The target is the PTS N-acetylglucosamine transporter subunit IIBC from Holdemania.

Target sequence: MRKFLIATHGTLASGIQNALRIITGEIDRVMVIDAFAGPENPVNQIQIYFDQLNDQDEVIILTDLPGGSVNQMLIRYVKRPQTHLVSGVNLSLVLALILDPGEMDTCSLIRQAIPEARQQMLYINEKVEQMSAELNAFF

Starting minibinder sequence: SDEEQTRATEEALQRTKAFFGTASRNLERAKSAGDKDAYIEAQFGVDFYGPLARKQIKVLEAAARQ

In silico complex, binder last:
């Protein structure tokens, strides 16, 4: 099964998980680590997560800051078979990854999803101005 | 649970499908009224959310048949 681990500084991971549940109904494939949000040691939380995986499971790990402490804790897991690490997580990135019908291999999916997520970062004021100018031709 | 997952999938699917009907009605009303601001609001949804919504419907319909 393709599974997702979202690991972030603070409760960002839980916030993304909650939004995913609302938008897609996804409950079972997403686990979160809200690092430094409580007394639990993130290194131990990560170890427990990986210890509970089945051999057939494929994992996409999504972290916040590239090279940050959370990302650093997870880098060693890229050696694990069927394990992928992506930084710079946001809601659009996770949506692009999770709404795959399972036909694409995971590396190709990740390579496609990253630019798709970046394209959702828009300065809306400019988009509204562009649409308004286009509508002047019809109105 | 499996029951929770099924319900969550069906609710998300219903909300996503309703988007396109609502967008169509809003565009037609805005056009008829000459309401440029309302047209931009509805058309923005179609242009930027519409592709995601289509992808969601396809995936969620496949999940609901399981």
């Amino acid at each position: 099964m393709r599974k997702f681990l979202i690991a972030t500084h603070g409760t960002l991971a839980s916030g993304i998980q909650n939004a995913l549940r609302i938008i897609t109904g996804e409950i079972d494939r997403v686990m979160v680590i809200d690092a430094f949000a409580g007394p639990e040691n993130p290194v131990n939380q990560i170890q427990i997560y990986f210890d509970q995986l089945n051999d057939q499971d494929e994992v996409i790990i999504l972290t916040d800051l590239p090279g940050g402490s959370v990302n650093q804790m997870l880098i060693r897991y890229v050696k694990r078979p069927q394990t992928h690490l992506v930084s710079g997580v946001n809601l659009s990135l996770v949506l692009a990854l999770i709404l795959d019908p399972g036909e694409m291999d995971t590396c190709s999916l990740i390579r496609q999803a990253i630019p798709e997520a970046r394209q959702q970062m828009l300065y809306i004021n400019e988009k509204v101005e562009q649409m308004s100018a286009e509508l002047n031709a019809f109105f | 649970s499996d029951e929770e997952q099924t319900r969550a999938t069906e609710e998300a699917l219903q909300r996503t499908k309703a988007f396109f009907g609502t967008a169509s009605r809003n565009l037609e009303r805005a056009k008829s009224a000459g309401d440029k601001d309302a047209y931009i609001e509805a058309q923005f949804g179609v242009d930027f959310y519409g592709p995601l919504a289509r992808k969601q419907i396809k995936v969620l319909e496949a999940a609901a048949r399981q």

All structures and binding effects described here are computed predictions; none has been measured.

## Step 1: positions 8, 43 and 56

The binder takes three swaps: A8->L on helix 1, and Q43->F and Q56->I on helix 2. A8 rests on target G25 and Q43 on target M131, while Q56 touches target I23 and L99 and hydrogen-bonds to the I23 backbone.

With this trio, predicted binding gets better, and the variant becomes the incumbent, the design on which further swaps are made. L8 reaches beyond G25 to target R21 and I27, F43 stays on M131, and I56 keeps only L99. Burying more nonpolar surface may explain the gain, though no single swap can claim it.

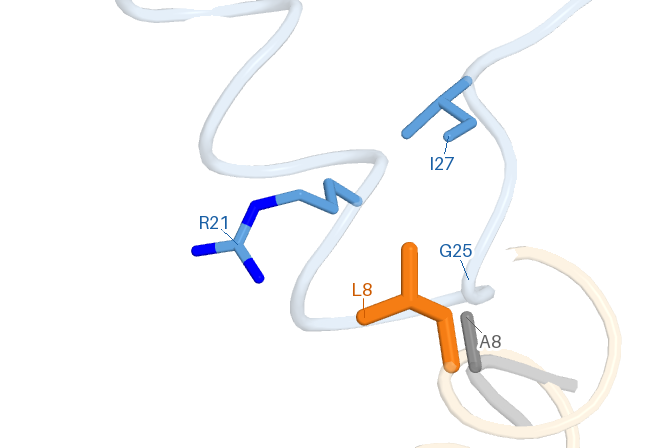
A8->L beside target R21, G25 and I27, with the old side chain gray, the new one orange and target residues blue. Dashes in these pictures mark polar contacts in a single prediction; the discussion ignores those that don't recur across predictions.

## Step 2: positions 8, 36 and 59

Next come L8->N, K36->T and V59->Y. L8 covers target R21, G25 and I27; K36 hydrogen-bonds to target S132 and N136 and lies against L135 and F139; V59 touches target L99.

In a word, the prediction is worse. N8 keeps only G25 and T36 only L135. Y59 adds a hydrogen bond to target R29 and contact with D100, apparently too little to repay what the other two give up.

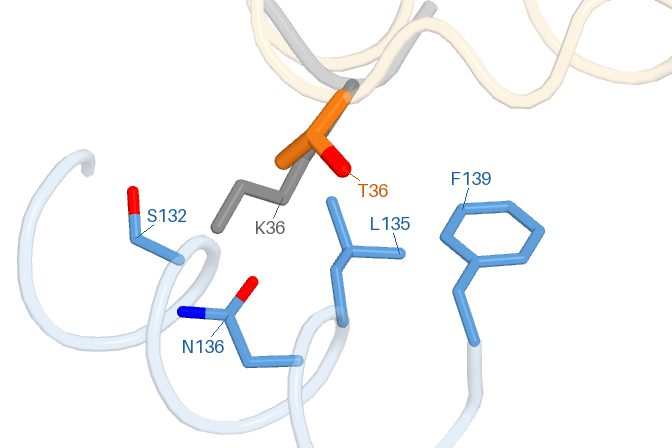
K36->T beside target S132, L135, N136 and F139.

## Step 3: positions 5, 8 and 34

This step combines Q5->L, L8->S and G34->Y. Q5 hydrogen-bonds to the backbone of target G25 and, like L8, leans on target I27. G34, in the binder's loop, grazes target F139.

Swapped into the incumbent, these changes severely impair predicted binding, leaving no reliable model of the complex. Leucine cannot make glutamine's side-chain hydrogen bond, serine offers little nonpolar surface, and the loop may need glycine's flexibility; any of these could matter.

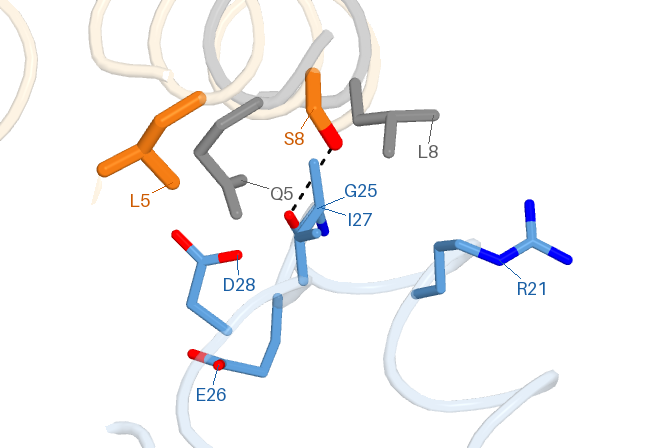
Q5->L and L8->S with target R21 and G25 through D28.

## Step 4: positions 40, 56 and 60

The swaps I40->M, I56->W and L60->I all fall on helix 2. I40 nestles among target V128, M131, S132 and L135, while I56 meets target L99 and L60 meets target T24.

It seems from the prediction that this variant binds far less strongly than the incumbent, and its placement is uncertain. All three positions remain hydrophobic, so I suspect size or shape.

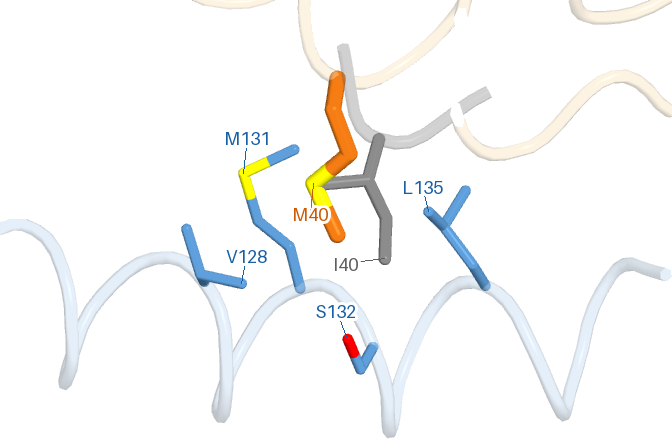
I40->M among target V128, M131, S132 and L135.

## Step 5: positions 5, 39 and 48

Here we have Q5->S, Y39->F and F48->I. Q5 bonds to the target's G25 backbone, Y39 lies on target L135 and F139, and F48 on target L122 and K127.

As for this set, the binder is expected to hold the target more loosely. F39 preserves the tyrosine's contacts, but S5 loses the hydrogen bond and I48 only skims its partners. Shorter reach at those two positions is the likely cost.

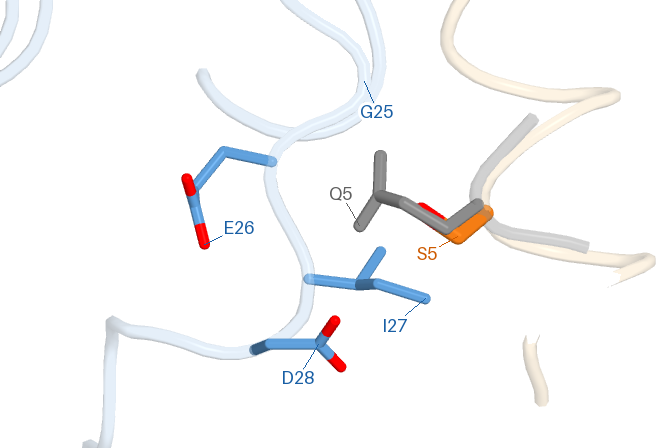
Q5->S beside target G25, E26, I27 and D28.

## Step 6: position 56

A lone swap, I56->Q, restores the starting residue where isoleucine touches target L99.

Modelled in complex with the target, the variant is seemingly a weaker binder, so I56 stays. Yet Q56 keeps L99 and recovers its bond to the target's I23 backbone, and binder Q5 regains one to the target's I27 backbone. These contacts do not explain the decline.

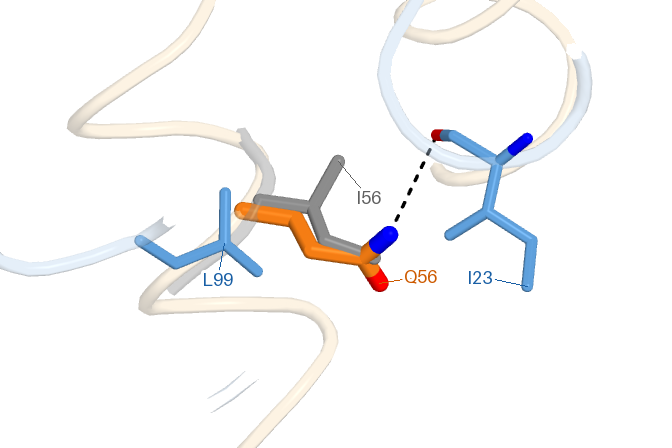
I56->Q beside target I23 and L99.

## Step 7: positions 9, 51 and 59

Now take T9->Y, P51->D and V59->H. T9 scarcely reaches target G25, P51 has no consistent partner on the target, and V59 sits on target L99.

When it comes to these swaps, predicted binding improves, and all three enter the incumbent. Y9 lies against target T24 and E26 and hydrogen-bonds to E26 and R29, while binder Q5 now bonds to the target backbone at G25, I27 and D28. H59 keeps L99, D51 has no lasting target contact, and a few packing contacts elsewhere lapse. The tyrosine may anchor helix 1 to the target loop, and removing proline may steady helix 2, but the effects cannot be separated.

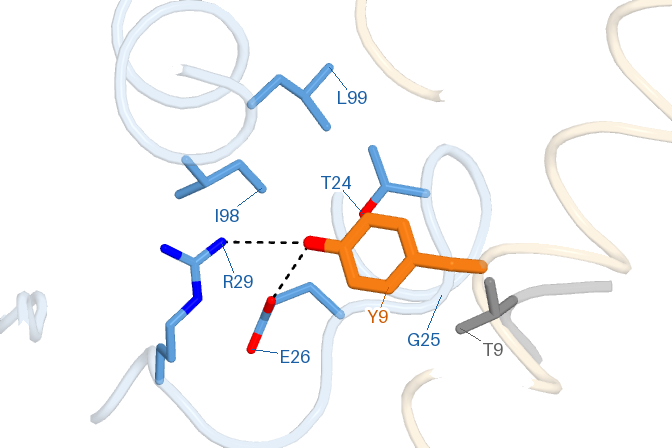
T9->Y with target T24, G25, E26, R29, I98 and L99.

## Step 8: positions 5, 39 and 59

The new incumbent receives Q5->Y, Y39->A and H59->L. Q5 holds the backbone of the target loop, Y39 covers target L135 and F139, and H59 touches target L99.

If I had to sum up the prediction, it would be much worse. No dependable binding arrangement emerges. Losing both glutamine's amide and the ring at 39 could loosen the two ends of the interface at once.

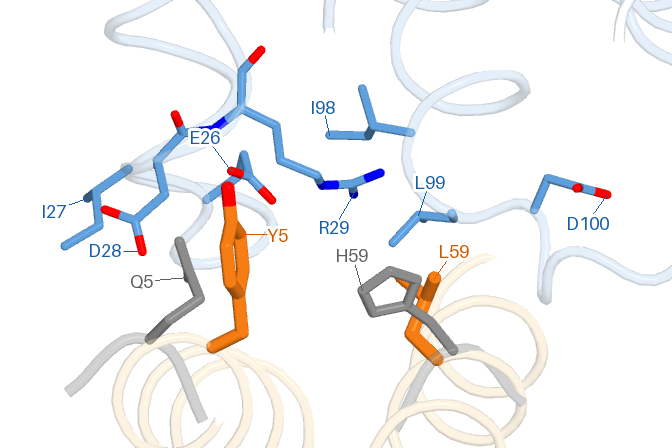
Q5->Y and H59->L, laid onto the earlier design's pose, near target E26 through R29 and I98 through D100.

## Step 9: positions 9, 35 and 65

The swaps are Y9->H, D35->V and R65->K. Y9 hydrogen-bonds to target E26 and R29, whereas D35 and R65 merely brush target F139 and E103, respectively.

Put into the incumbent, they sharply reduce predicted binding, and the binder cannot be placed with confidence. Histidine may fall short of tyrosine's partners, though the loop change at 35 could also be responsible.

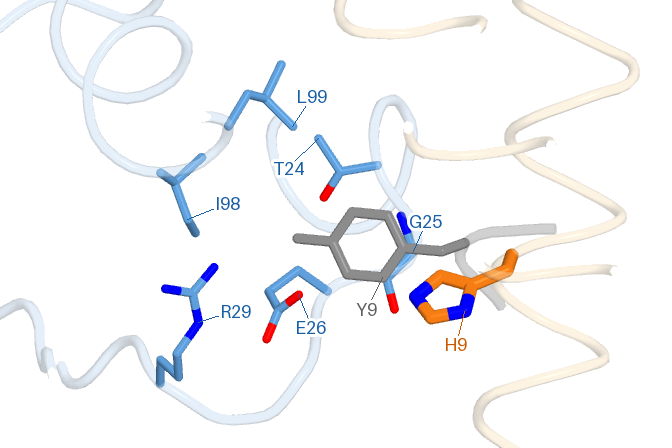
Y9->H near target T24, G25, E26 and R29.

## Step 10: positions 8, 36 and 56

L8->F, K36->R and I56->Y each enlarge a side chain. L8 sits on target G25 and I27, K36 bonds to target S132 and N136, and I56 meets target L99.

This variant appears to bind far more weakly in the prediction, with no trustworthy geometry to inspect. One or more of these sites may have little room for extra bulk.

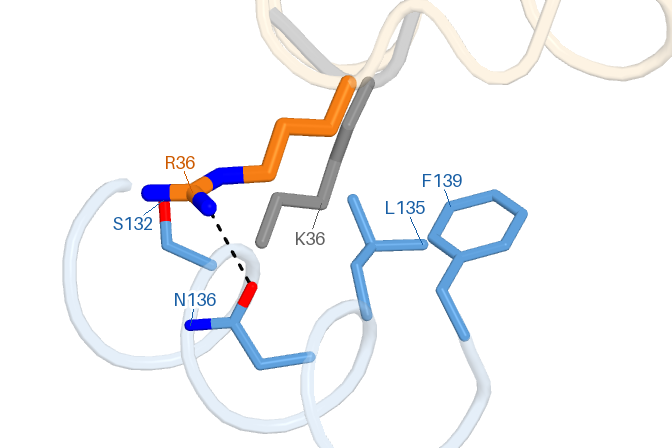
K36->R beside target S132, L135, N136 and F139.

## Step 11: position 36

K36->A trims the lysine that hydrogen-bonds to target S132 and N136 and runs along L135 and F139.

For this swap alone, the computed hold on the target is looser. A36 still touches L135 and F139, but the hydrogen bonds vanish and binder Y39 loses target F139. Lysine probably earns its place with a long stem that delivers a hydrogen-bond donor to the target helix.

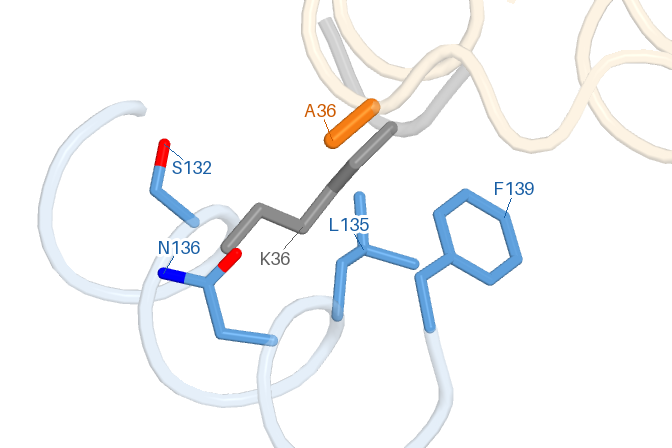
K36->A beside target S132, L135, N136 and F139.

## Step 12: positions 1, 5 and 40

Consider S1->Y, Q5->R and I40->F. S1 just reaches target D28, Q5 bonds to the target loop's backbone, and I40 fits between target V128, M131, S132 and L135.

Modelled with the target, this looks like a much weaker binder, without a well-defined placement. Phenylalanine may crowd isoleucine's niche, and arginine may be a poor substitute for the amide at 5.

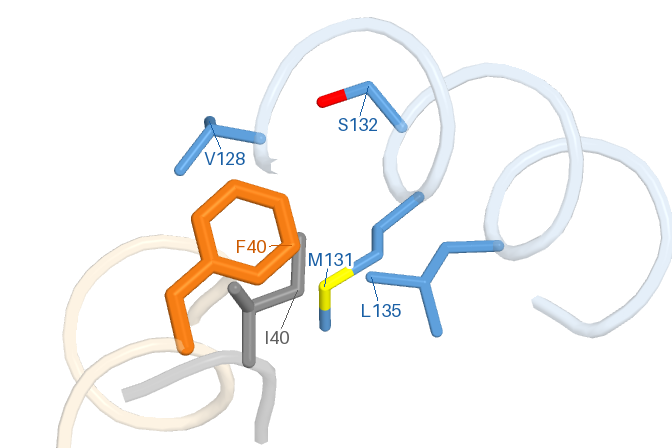
I40->F among target V128, M131, S132 and L135.

## Step 13: positions 5, 8 and 9

Q5->R, L8->Y and Y9->H rework the face of helix 1 that contacts the target from T24 through R29.

With these swaps, predicted binding gets far worse. R5 forms a salt bridge with target D28, Y8 reaches target R21, and H9 bonds to the target's T24 backbone. However, Q5's backbone bonds and Y9's bonds to target E26 and R29 are gone, which suggests that the original network is worth more than its replacements.

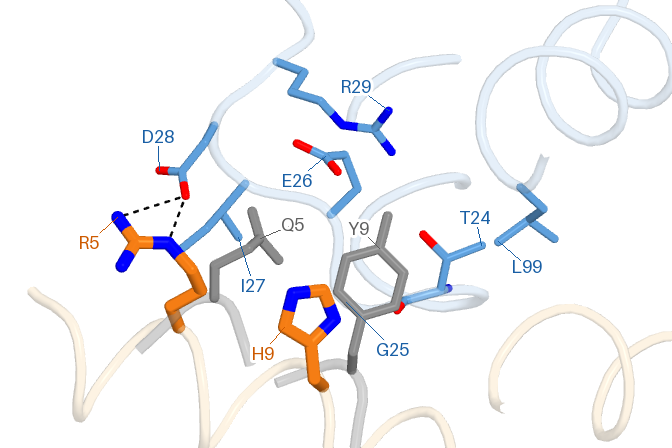
Y9->H and Q5->R with target T24 through R29 and L99.

## Step 14: positions 9, 15 and 34

This step brings Y9->V, R15->E and G34->F. Y9 engages target T24, E26 and R29, R15 hydrogen-bonds to the target's I22 backbone, and G34 lies at the fringe of target F139.

In short, the prediction is far worse, and the bound position is unresolved. Valine lacks tyrosine's reach and hydroxyl, and a charged glutamate cannot donate to a backbone carbonyl, so helix 1 plausibly loses its polar anchors at both positions.

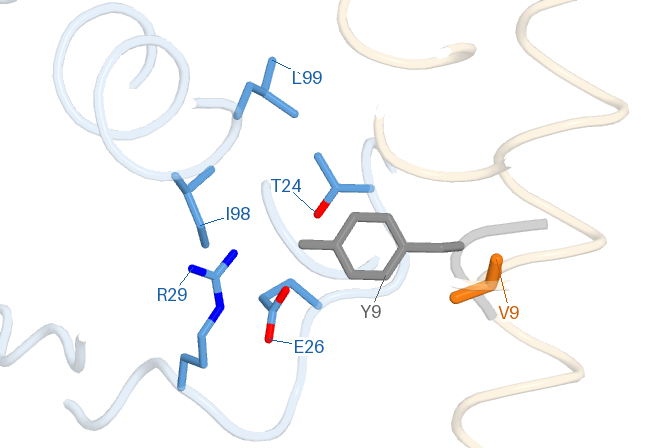
Y9->V near target T24, E26, R29, I98 and L99.

## Step 15: positions 1, 9 and 36

Next are S1->R, Y9->L and K36->E. S1 skims target D28, Y9 bonds to target E26 and R29, and K36 to target S132 and N136.

Introduced together, the swaps greatly impair predicted binding and yield no convincing complex. Leucine cannot supply tyrosine's hydrogen bonds, and reversing the charge at 36 may upset the contacts there.

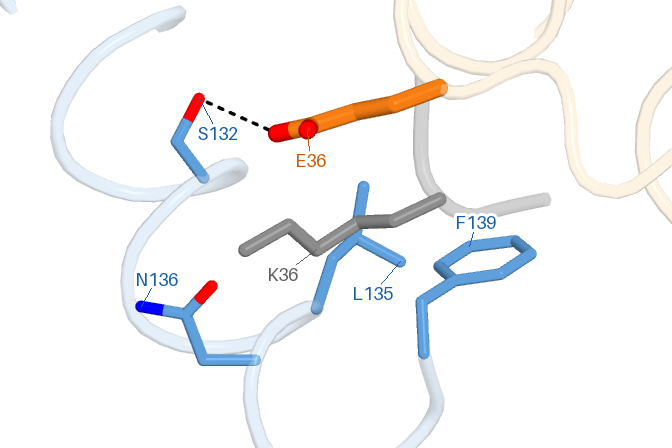
K36->E beside target S132, L135, N136 and F139.

## Step 16: position 35

D35->F changes a single residue in the binder's loop, one that makes only glancing contact with target F139.

It seems the variant binds far less strongly than the incumbent, as predicted binding falls away and no clear placement remains. So faint a contact cannot explain this. Aspartate often stabilizes turns and helix starts, so I suspect D35 supports the binder's own fold.

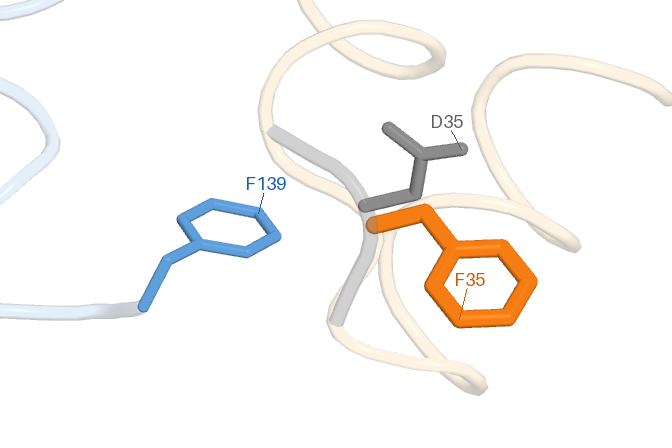
D35->F near target F139.

## Step 17: positions 15, 44 and 58

The swaps here are R15->E, F44->E and K58->I. R15 bonds to the target's I22 backbone, F44 sits among target I124, K127, V128 and M131, and K58 grazes target P101.

Regarding this combination, the expected hold is much looser, and the new contacts cannot be trusted. Putting a carboxylate into F44's largely nonpolar seat is probably costly, as is losing the donor at 15.

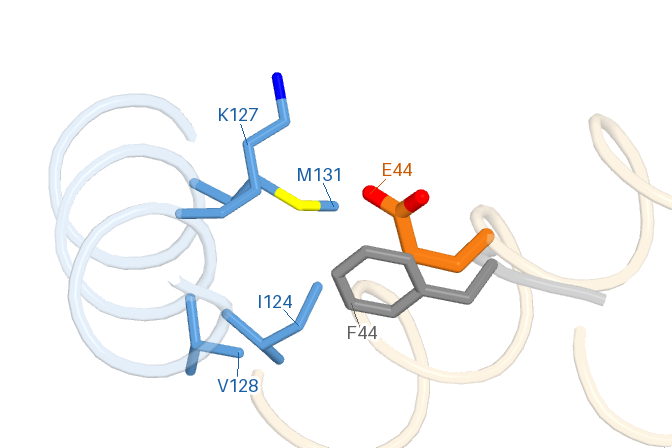
F44->E, laid onto the earlier design's pose, among target I124, K127, V128 and M131.

## Step 18: positions 5, 36 and 44

Q5->Y, K36->E and F44->Q come together. Q5 bonds to the target loop, while K36 and F44 engage the target helix bearing M131 and S132.

Once modelled, the variant is seemingly a far weaker binder with no settled position. Each swap alters a well-connected residue, so lost hydrogen bonds and lost aromatic packing may both contribute.

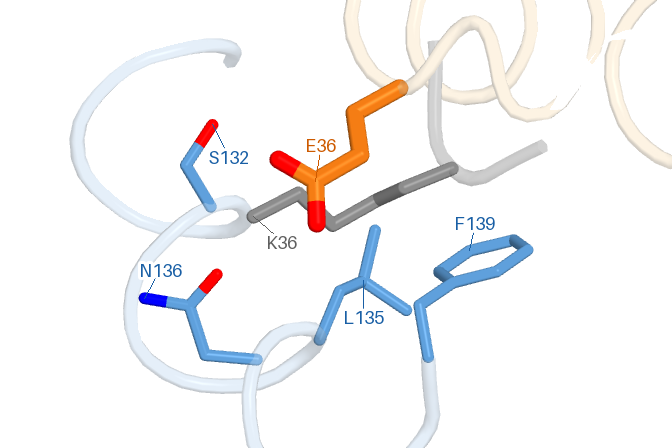
K36->E with target S132, L135, N136 and F139.

## Step 19: position 56

I56->Q returns, now on a binder carrying Y9, D51 and H59. As before, the isoleucine touches target L99.

This time predicted binding gets better, and the variant becomes the incumbent. Q56 keeps L99 and bonds to the target's I23 backbone. Target R29 switches its hydrogen bond from binder Y9 to H59, and Y9 shifts from target T24 to G25. The I23 bond also formed in step 6, where the swap lost ground, so it cannot be the whole explanation. Glutamine's value apparently depends on its surroundings, perhaps on H59 one helical turn away.

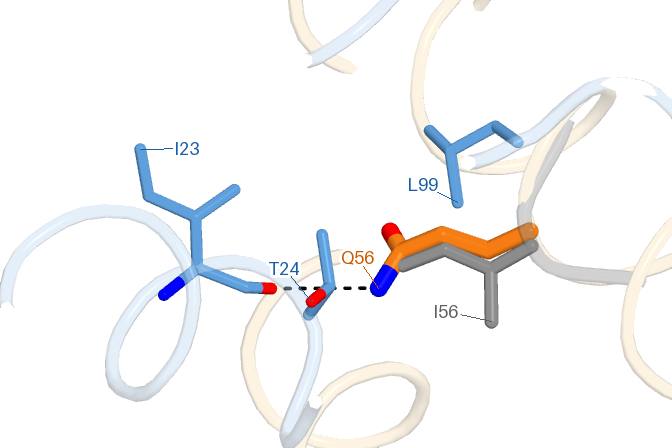
I56->Q beside target I23, T24 and L99.

## What this target wants

The best design is the one from step 19, predicted to bind far better than the start. It carries A8->L, T9->Y, Q43->F, P51->D and V59->H.

Final sequence: SDEEQTRLYEEALQRTKAFFGTASRNLERAKSAGDKDAYIEAFFGVDFYGDLARKQIKHLEAAARQ

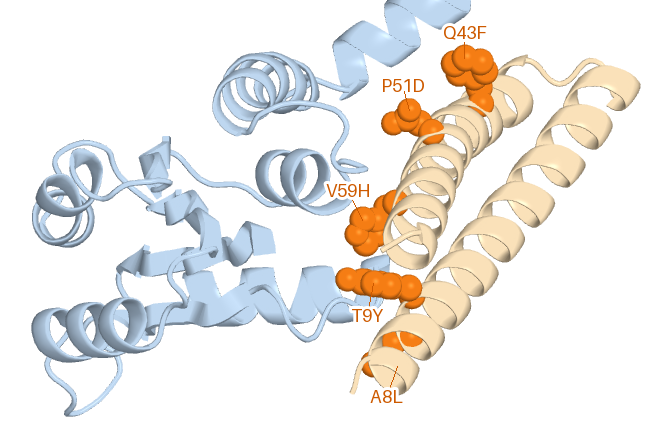
The final complex, with the target pale blue, the binder pale orange and side chains that differ from the start as orange spheres.

On helix 1, the predictions favor side chains that hydrogen-bond to the target's I22 to R29 stretch: glutamine at 5 for the backbone of G25, I27 and D28, tyrosine at 9 for E26, and arginine at 15 for the I22 backbone. Leucine at 8 adds a medium-sized nonpolar contact with target G25 and I27.

On helix 2, they favor a hydrophobic face of Y39, I40, F43 and F44 against the target from I124 to F139, with lysine at 36 bonding to target S132 and N136. Near target L99, glutamine at 56 beats isoleucine when binder Y9, D51 and H59 are present, but loses without them, so a rejected swap can be worth retesting after other changes.

The predictions argue against trimming binder K36 or replacing loop residue D35 with a bulky hydrophobe, marginal though its target contact is. More tentatively, because those swaps came in groups, they also disfavor replacing Q5 or Y9, adding bulk at 8, 40 or 56, making 44 polar, and reversing the charge at 15 or 36.